# Changing a minibinder against a DnaB-like N-terminal domain protein

The target is a DNA helicase DnaB-like N-terminal domain-containing protein from an Acidobacteriota bacterium.

Target sequence: MDEAERHLSTAEMERSLLAALCASALDPQTHAEILERLAVHTYANPDHKVIFGALLKMPRASAQHIRETLSARLTLLGFPDIDVEPIFELAPPSPERIRTLLHQLSR

Starting binder: MPRFPRRDGAFRTRAAQRSFIRQGFRYFLKLIEYREEGLMSDEEFEEEFEDALRLFVENYLAM

This is the structural model for those sequences.
């Protein structure tokens, strides 16, 4: 029985791609593709839109550095209640998974 | 970069106001650290520092 095939909601896809942006190992080309897609995406979860905007101004650093800084920037933006833990609880998607997610969001 | 809408009432309590001030200074110190570590260029740092300062002052005055 194969339970590995999962269908993600749009909000879950958003969260997975945001987690990928927070990973330090992502190659620059894939990172840029995620940024391009998420910049034009219509967000199902409005908190994810705010998180994306906050991430755009942050340098690519370790997940720990991003985690410490992201919450502070969200607070400055006026969103102290946004919980970033769901982003950092998720294992970053594999490059193959990222390609699939980008294709699914492009629809 | 377009401004994101601020949530109404986010900083109404004294505790929330103190947390905002603490988080703002934490963010400024992190930006300085990033520049010193070579993670931001001088140009990137100055742009983000000015933006963060504007957001800090705007939210502080709205308290």

All structures and binding changes here are computed predictions, not measurements.

## R7W

With R7W, predicted binding weakens sharply. R7, in the binder's N-terminal loop, forms a salt bridge with target D47, rests against target F79 and makes a backbone-to-backbone hydrogen bond with target G78. The tryptophan variant has no reliable bound structure. A bulky, neutral ring cannot pair with an aspartate, so losing that charge pair is a likely part of the cost.

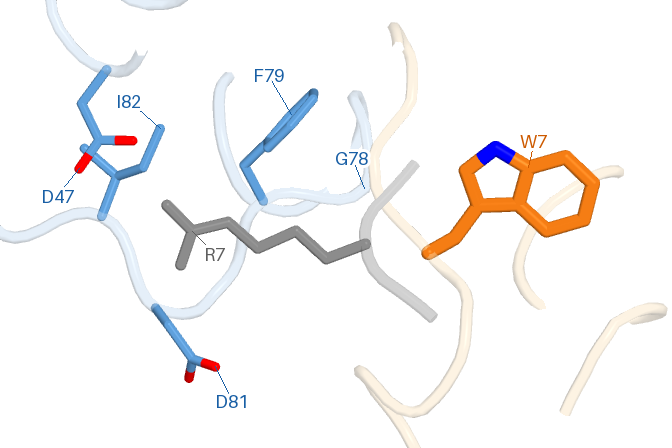
R7W near target D47, G78 and F79, with the old side chain in gray, the new one in orange and target residues in blue. Throughout, dashed lines are the polar contacts of just the one model drawn; a bond that most other predictions lack is treated as absent in the text.

## D51P

The D51P variant is predicted to bind far less strongly than the best design so far. Binder D51 sits in helix 2 and pairs with target R73; with proline, the complex cannot be modelled with confidence. Proline removes the charge and also lacks the backbone NH a helix needs, so the damage could be to the salt bridge, the helix or both.

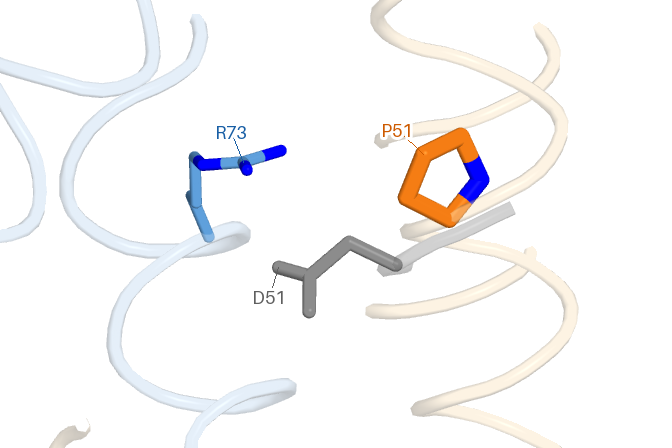
D51P beside target R73.

## P5R

According to the prediction, P5R makes the binder worse at holding the target. Binder P5 only grazes target F79, yet the arginine variant has no dependable placement. So small a contact hardly explains that. Perhaps proline's rigid ring helps shape the N-terminal loop.

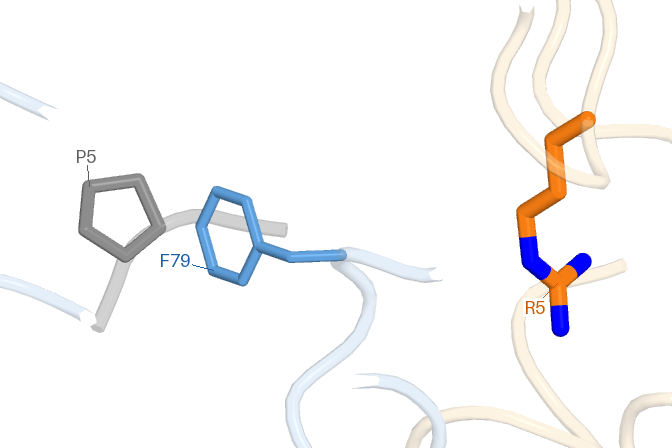
P5R near target F79, with the variant laid onto the earlier design's pose.

## E47R

With E47R, the modelled binder grips the target less well. Neither side chain at this helix 2 position keeps a lasting contact with the target, but neighbouring binder E48 loses its salt bridge with target R73. The effect looks indirect, possibly from reversing a charge near the target's basic K57 and R73.

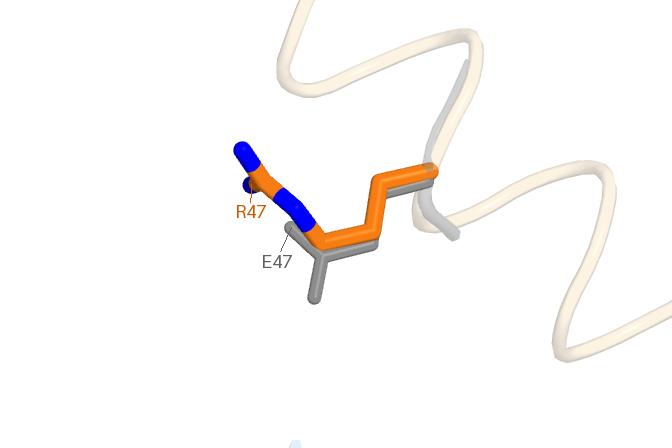
E47R, with the old binder laid onto the new pose and no target residue close enough to draw.

## F4Q+R6K+E33R

With F4Q+R6K+E33R, computed binding weakens. In the binder's loop, F4 brushes target F79, while Q4 brushes K49, V50 and F79. Binder R6 lies against target G78, whereas K6 only skims L77, G78 and F79. Position 33, in helix 1, stays off the interface, and binder Y34 gains contact with target A61. A looser loop is plausible, but no one change can be blamed.

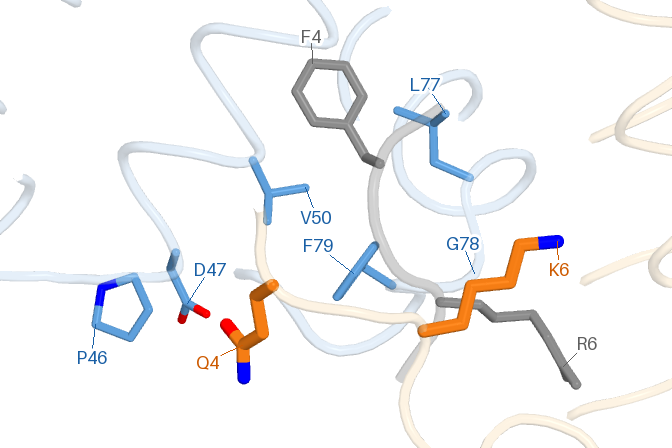
F4Q and R6K near target V50, L77, G78 and F79, with the old binder laid onto the new pose.

## K30L

The K30L variant is expected to bind about as strongly as the best design so far, and is not kept. Binder K30, in helix 1, lies against target E68 and T69 and forms a salt bridge with E68. Leucine keeps the packing without the charge, while binder Y27 gains a hydrogen bond to target R73. Either the salt bridge adds little or the new bond makes up for it.

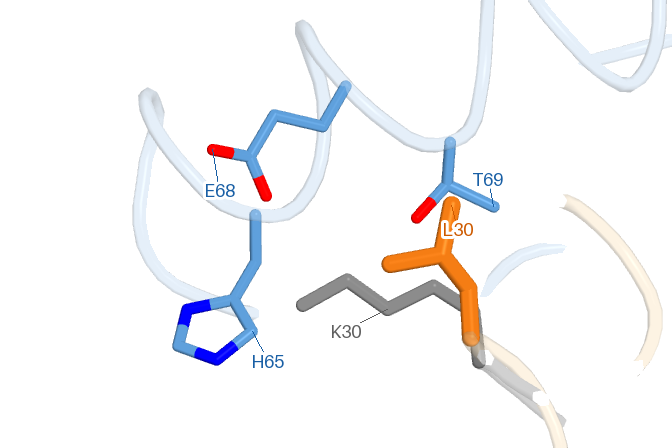
K30L beside target H65, E68 and T69.

## F4Y

According to the prediction, F4Y leaves the binder no better or worse at holding the target, so F4 stays. Where phenylalanine just reaches target F79, tyrosine settles against target K49, V50 and G53. That helical surface can evidently take an aromatic ring, although the extra contact brings no clear gain.

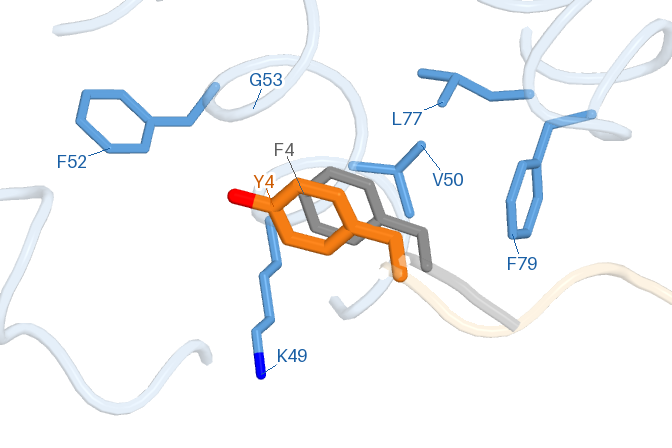
F4Y near target K49, V50, G53 and F79.

## L55Y

With L55Y, the predicted grip on the target is much worse. Binder L55, in helix 2, nestles against target L77, and the tyrosine variant finds no convincing bound arrangement. Leucine against leucine is a good hydrophobic match, and a longer, rigid ring with a hydroxyl probably does not fit the space.

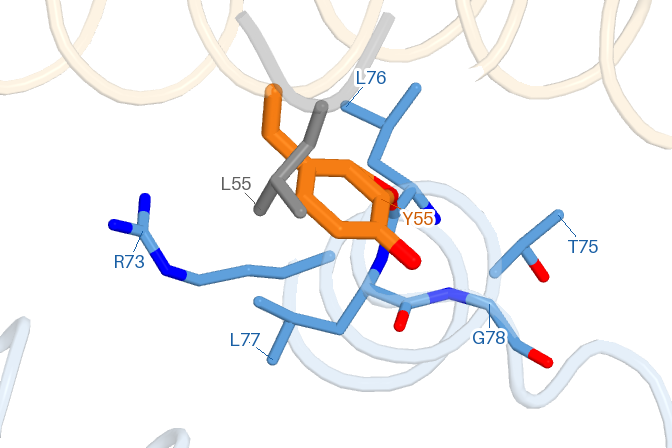
L55Y among target R73, L76 and L77.

## M40I

With M40I, predicted binding improves, and this becomes the best design so far. Position 40 lies in the loop between the binder's helices, and both side chains touch target P59. The differences are nearby: binder Y34 leaves P59 and gains a hydrogen bond to target E68, while binder E48 comes against P59. Branched isoleucine is less flexible than methionine and may seat this end of the binder better.

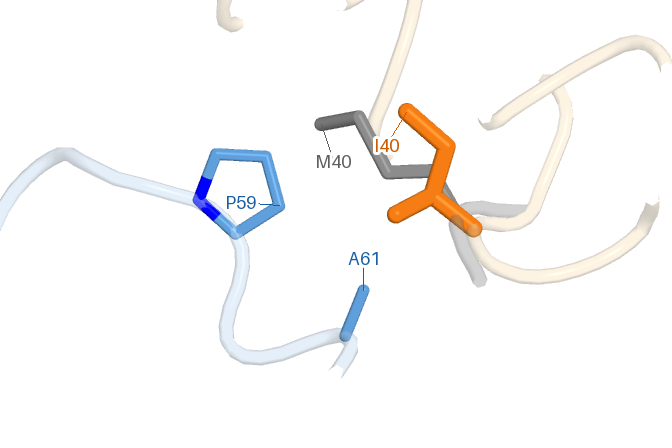
M40I near target P59 and A61, with the old binder laid onto the new pose.

## L31I+Y34M+A52G

The L31I+Y34M+A52G variant is predicted to bind less strongly than the best design so far. In helix 1, binder M34 keeps tyrosine's contact with target H65 but loses the hydrogen bond to E68, and position 31 trades a faint touch on target P59 for one on H65. In helix 2, G52 skims target R73 and L76, where alanine skims only L76. Binder K30 gains packing against E68. The missing hydroxyl and a helix-loosening glycine are both suspects, and this variant cannot separate them.

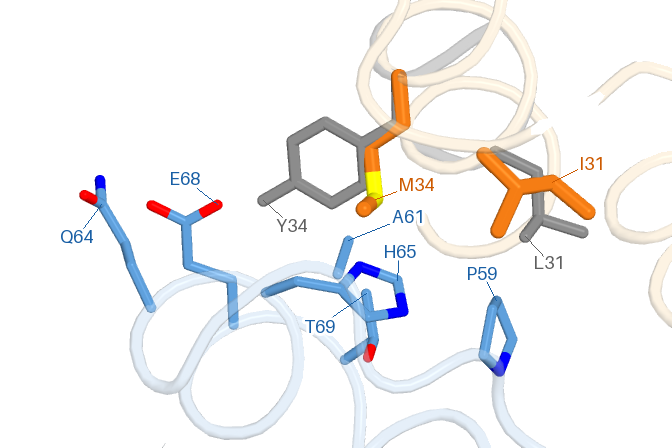
Y34M and L31I near target P59, H65 and E68.

## R26Y

According to the prediction, R26Y makes the binder better at holding the target, and it joins M40I in the best design so far. Binder R26, in helix 1, has no persistent partner on the target. Tyrosine hydrogen bonds to the backbone of target E68, and binder D51 gains contact with target K57. The stiff ring probably positions its hydroxyl more reliably than arginine can position its flexible tip.

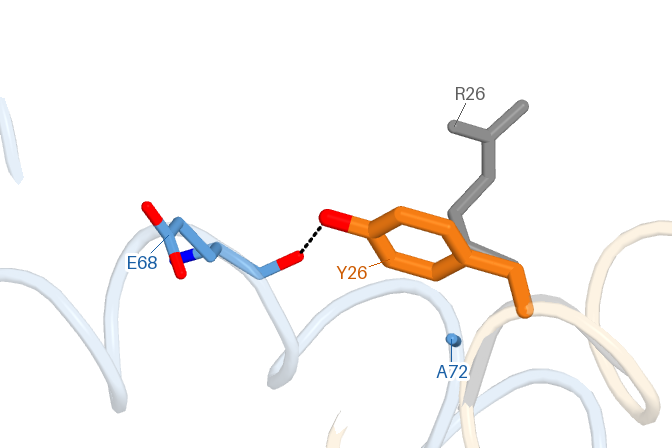
R26Y beside target E68 and A72.

## F11L

With F11L, the binder is expected to grip the target less well. Binder F11, in the N-terminal loop, lies across target G78 and P80, while leucine only grazes P80. Glycine's exposed backbone and proline's ring make good surfaces for a flat aromatic side chain, and leucine seems too small to cover them.

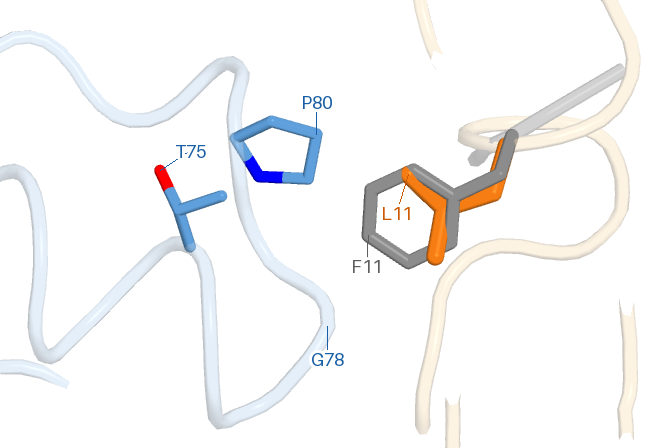
F11L near target T75, G78 and P80.

## R6G+R12K+N59Q

With R6G+R12K+N59Q, computed binding improves, and all three changes carry forward. Binder position 6 touches the target loop around G78 only lightly before and after, and position 12 stays out of contact. In helix 2, binder N59 hydrogen bonds to the backbone of target L76, whereas Q59 merely brushes G78.

The gains appear elsewhere: binder F4 now rests on target V50 and G53, and binder F11 reaches target T75. Glycine may let the loop settle its aromatic rings more closely, but no variant isolates that change.

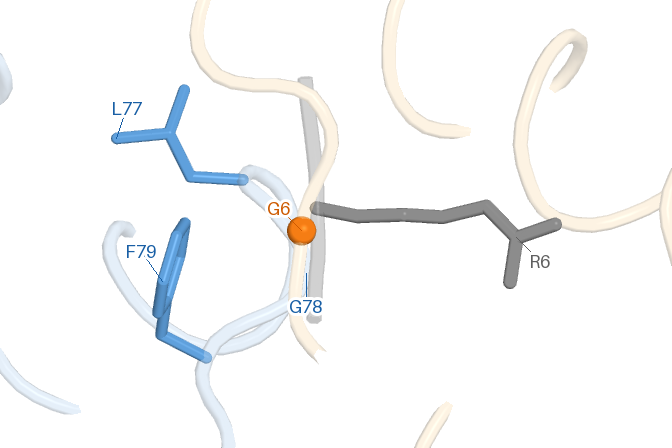
R6G beside target L77, G78 and F79.

## F11Y

The F11Y variant is predicted to bind less strongly than the best design so far. Binder F11 covers target T75, G78 and P80. Tyrosine keeps the G78 and P80 contacts and replaces the T75 packing with a hydrogen bond to its backbone. That bond may not repay the cost of taking the hydroxyl out of water.

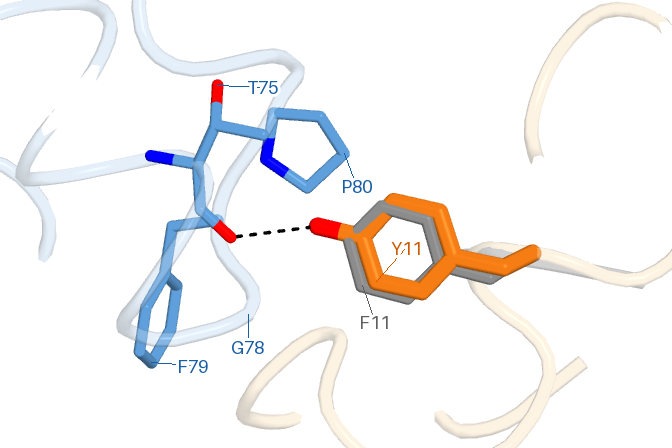
F11Y near target T75, G78 and P80.

## F4L+F25I+I40M

According to the prediction, F4L+F25I+I40M makes the binder worse at holding the target. Binder F4 now spans target K49, V50, G53, L77 and F79, while leucine only just reaches L77. Binder M40 loses isoleucine's hold on target P59 and A61, and position 25, in helix 1, stays off the interface.

Binder L31 and E48 also leave P59, and E48 no longer lies against target R73, although binder Y27 gains a hydrogen bond to R73. The result agrees with the earlier preference for I40, but the smaller side chain at position 4 may contribute too.

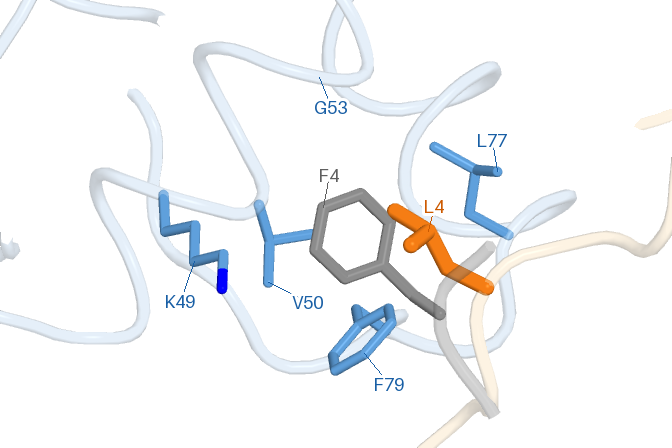
F4L near target K49, V50, G53, L77 and F79.

## R7P

With R7P, the modelled grip on the target is worse. In this design, binder R7 forms salt bridges with target D47 and D81, alongside its backbone bond to G78 and contact with F79. Proline, with neither a charge nor a backbone NH, keeps only the F79 contact. Binder F4 also comes away from target K49, V50 and G53, suggesting that R7 anchors the surrounding loop.

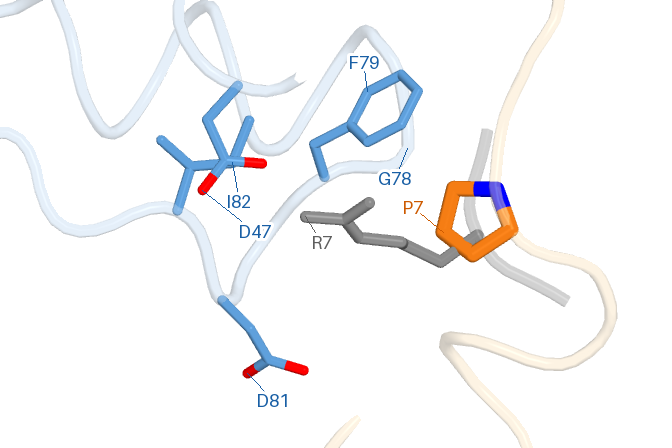
R7P near target D47, G78, F79 and D81.

## I40G

With I40G, predicted binding weakens. Binder I40 sits against target P59 and A61, while glycine makes only a glancing contact with A61. Binder L31 loses P59 as well, and binder Y34 loses both its contact with target T69 and its hydrogen bond to the H65 backbone. A compact hydrophobic side chain here seems to steady the adjoining end of helix 1.

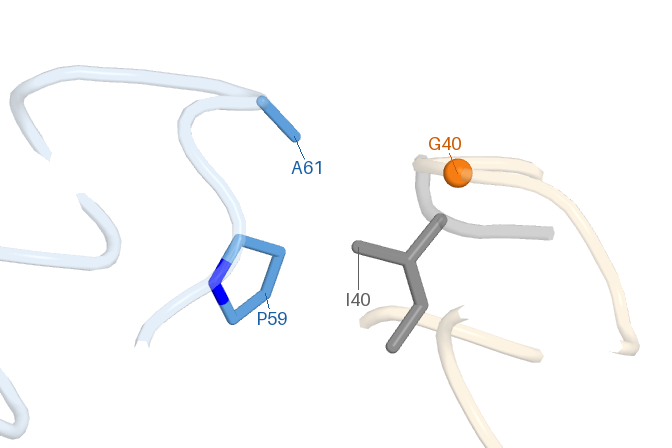
I40G beside target P59 and A61.

## E48K

The E48K variant is expected to bind about as strongly as the best design so far, and is not adopted. Binder E48 lies against target K57, P59 and R73 and forms a salt bridge with R73. Lysine gives up R73 and lies along K57, M58 and P59. Binder Y34 regains target P59, while binder F4 loses target K49 and G53, and binder R7 loses its packing against D81. Tolerance of a reversed charge suggests that this salt bridge is dispensable.

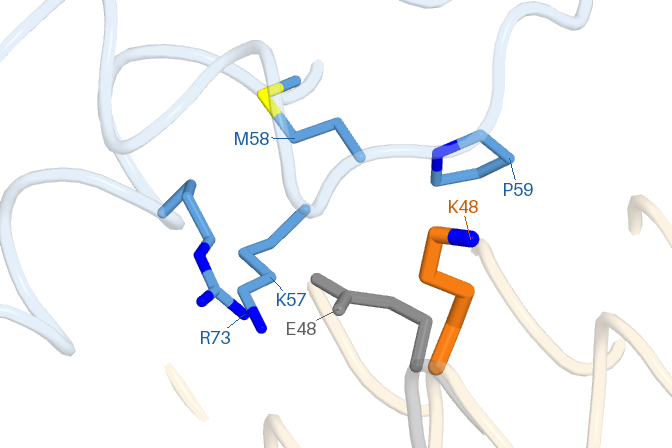
E48K near target K57, M58, P59 and R73.

## F11Q

According to the prediction, F11Q makes the binder worse at holding the target. Glutamine maintains none of phenylalanine's contacts with target T75, G78 and P80, and binder F4 slips off target K49, V50 and G53. Taken with leucine and tyrosine, this points to a site that prefers a broad, wholly nonpolar ring.

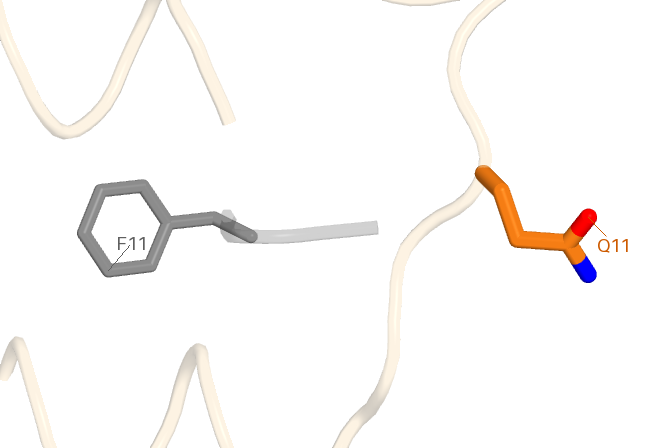
F11Q, with the old binder laid onto the new pose and no target residue close enough to draw.

## The final design

The best design overall carries R6G+R12K+R26Y+M40I+N59Q. It is predicted to bind far better than the starting binder, and its interface is modelled with confidence.

Final sequence: MPRFPGRDGAFKTRAAQRSFIRQGFYYFLKLIEYREEGLISDEEFEEEFEDALRLFVEQYLAM

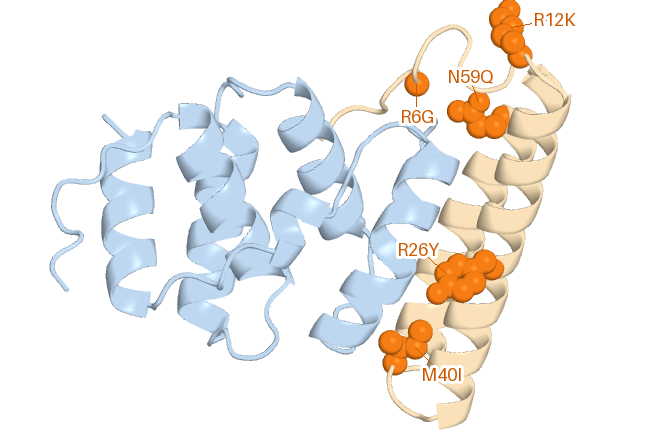
The final complex, with the target in pale blue, the binder in pale orange and side chains that differ from the start as orange spheres.

## What this target wants from a binder

Around the target's G78 to D81 loop, the predictions favor arginine at binder position 7, pairing with target D47 and D81, and phenylalanine at 11, covering target G78 and P80. They also support proline at 5 and an aromatic ring at 4, facing target V50 and G53.

Along the target helix from H65 to L77, they favor tyrosine at binder position 26 for its backbone hydrogen bond, and leucine at 55 against target L76 and L77. Binder F20, Q23, Y27 and F56 also line this helix, but are never varied. Binder Y34 bonds to target H65 and E68, though it is only changed in combination. At target P59 and A61, the preference is for a branched hydrophobic side chain, isoleucine, at binder position 40.

Salt bridges appear unequal in value: those of binder K30 and E48 can go with little predicted effect, whereas both replacements of R7 are costly. The predictions argue against proline in place of binder D51, a bulky ring at 55, arginine at 47, glycine at 40, and smaller or more polar side chains at 11. An added contact or hydrogen bond does not by itself mean better predicted binding, so check what happens to the neighbouring residues too.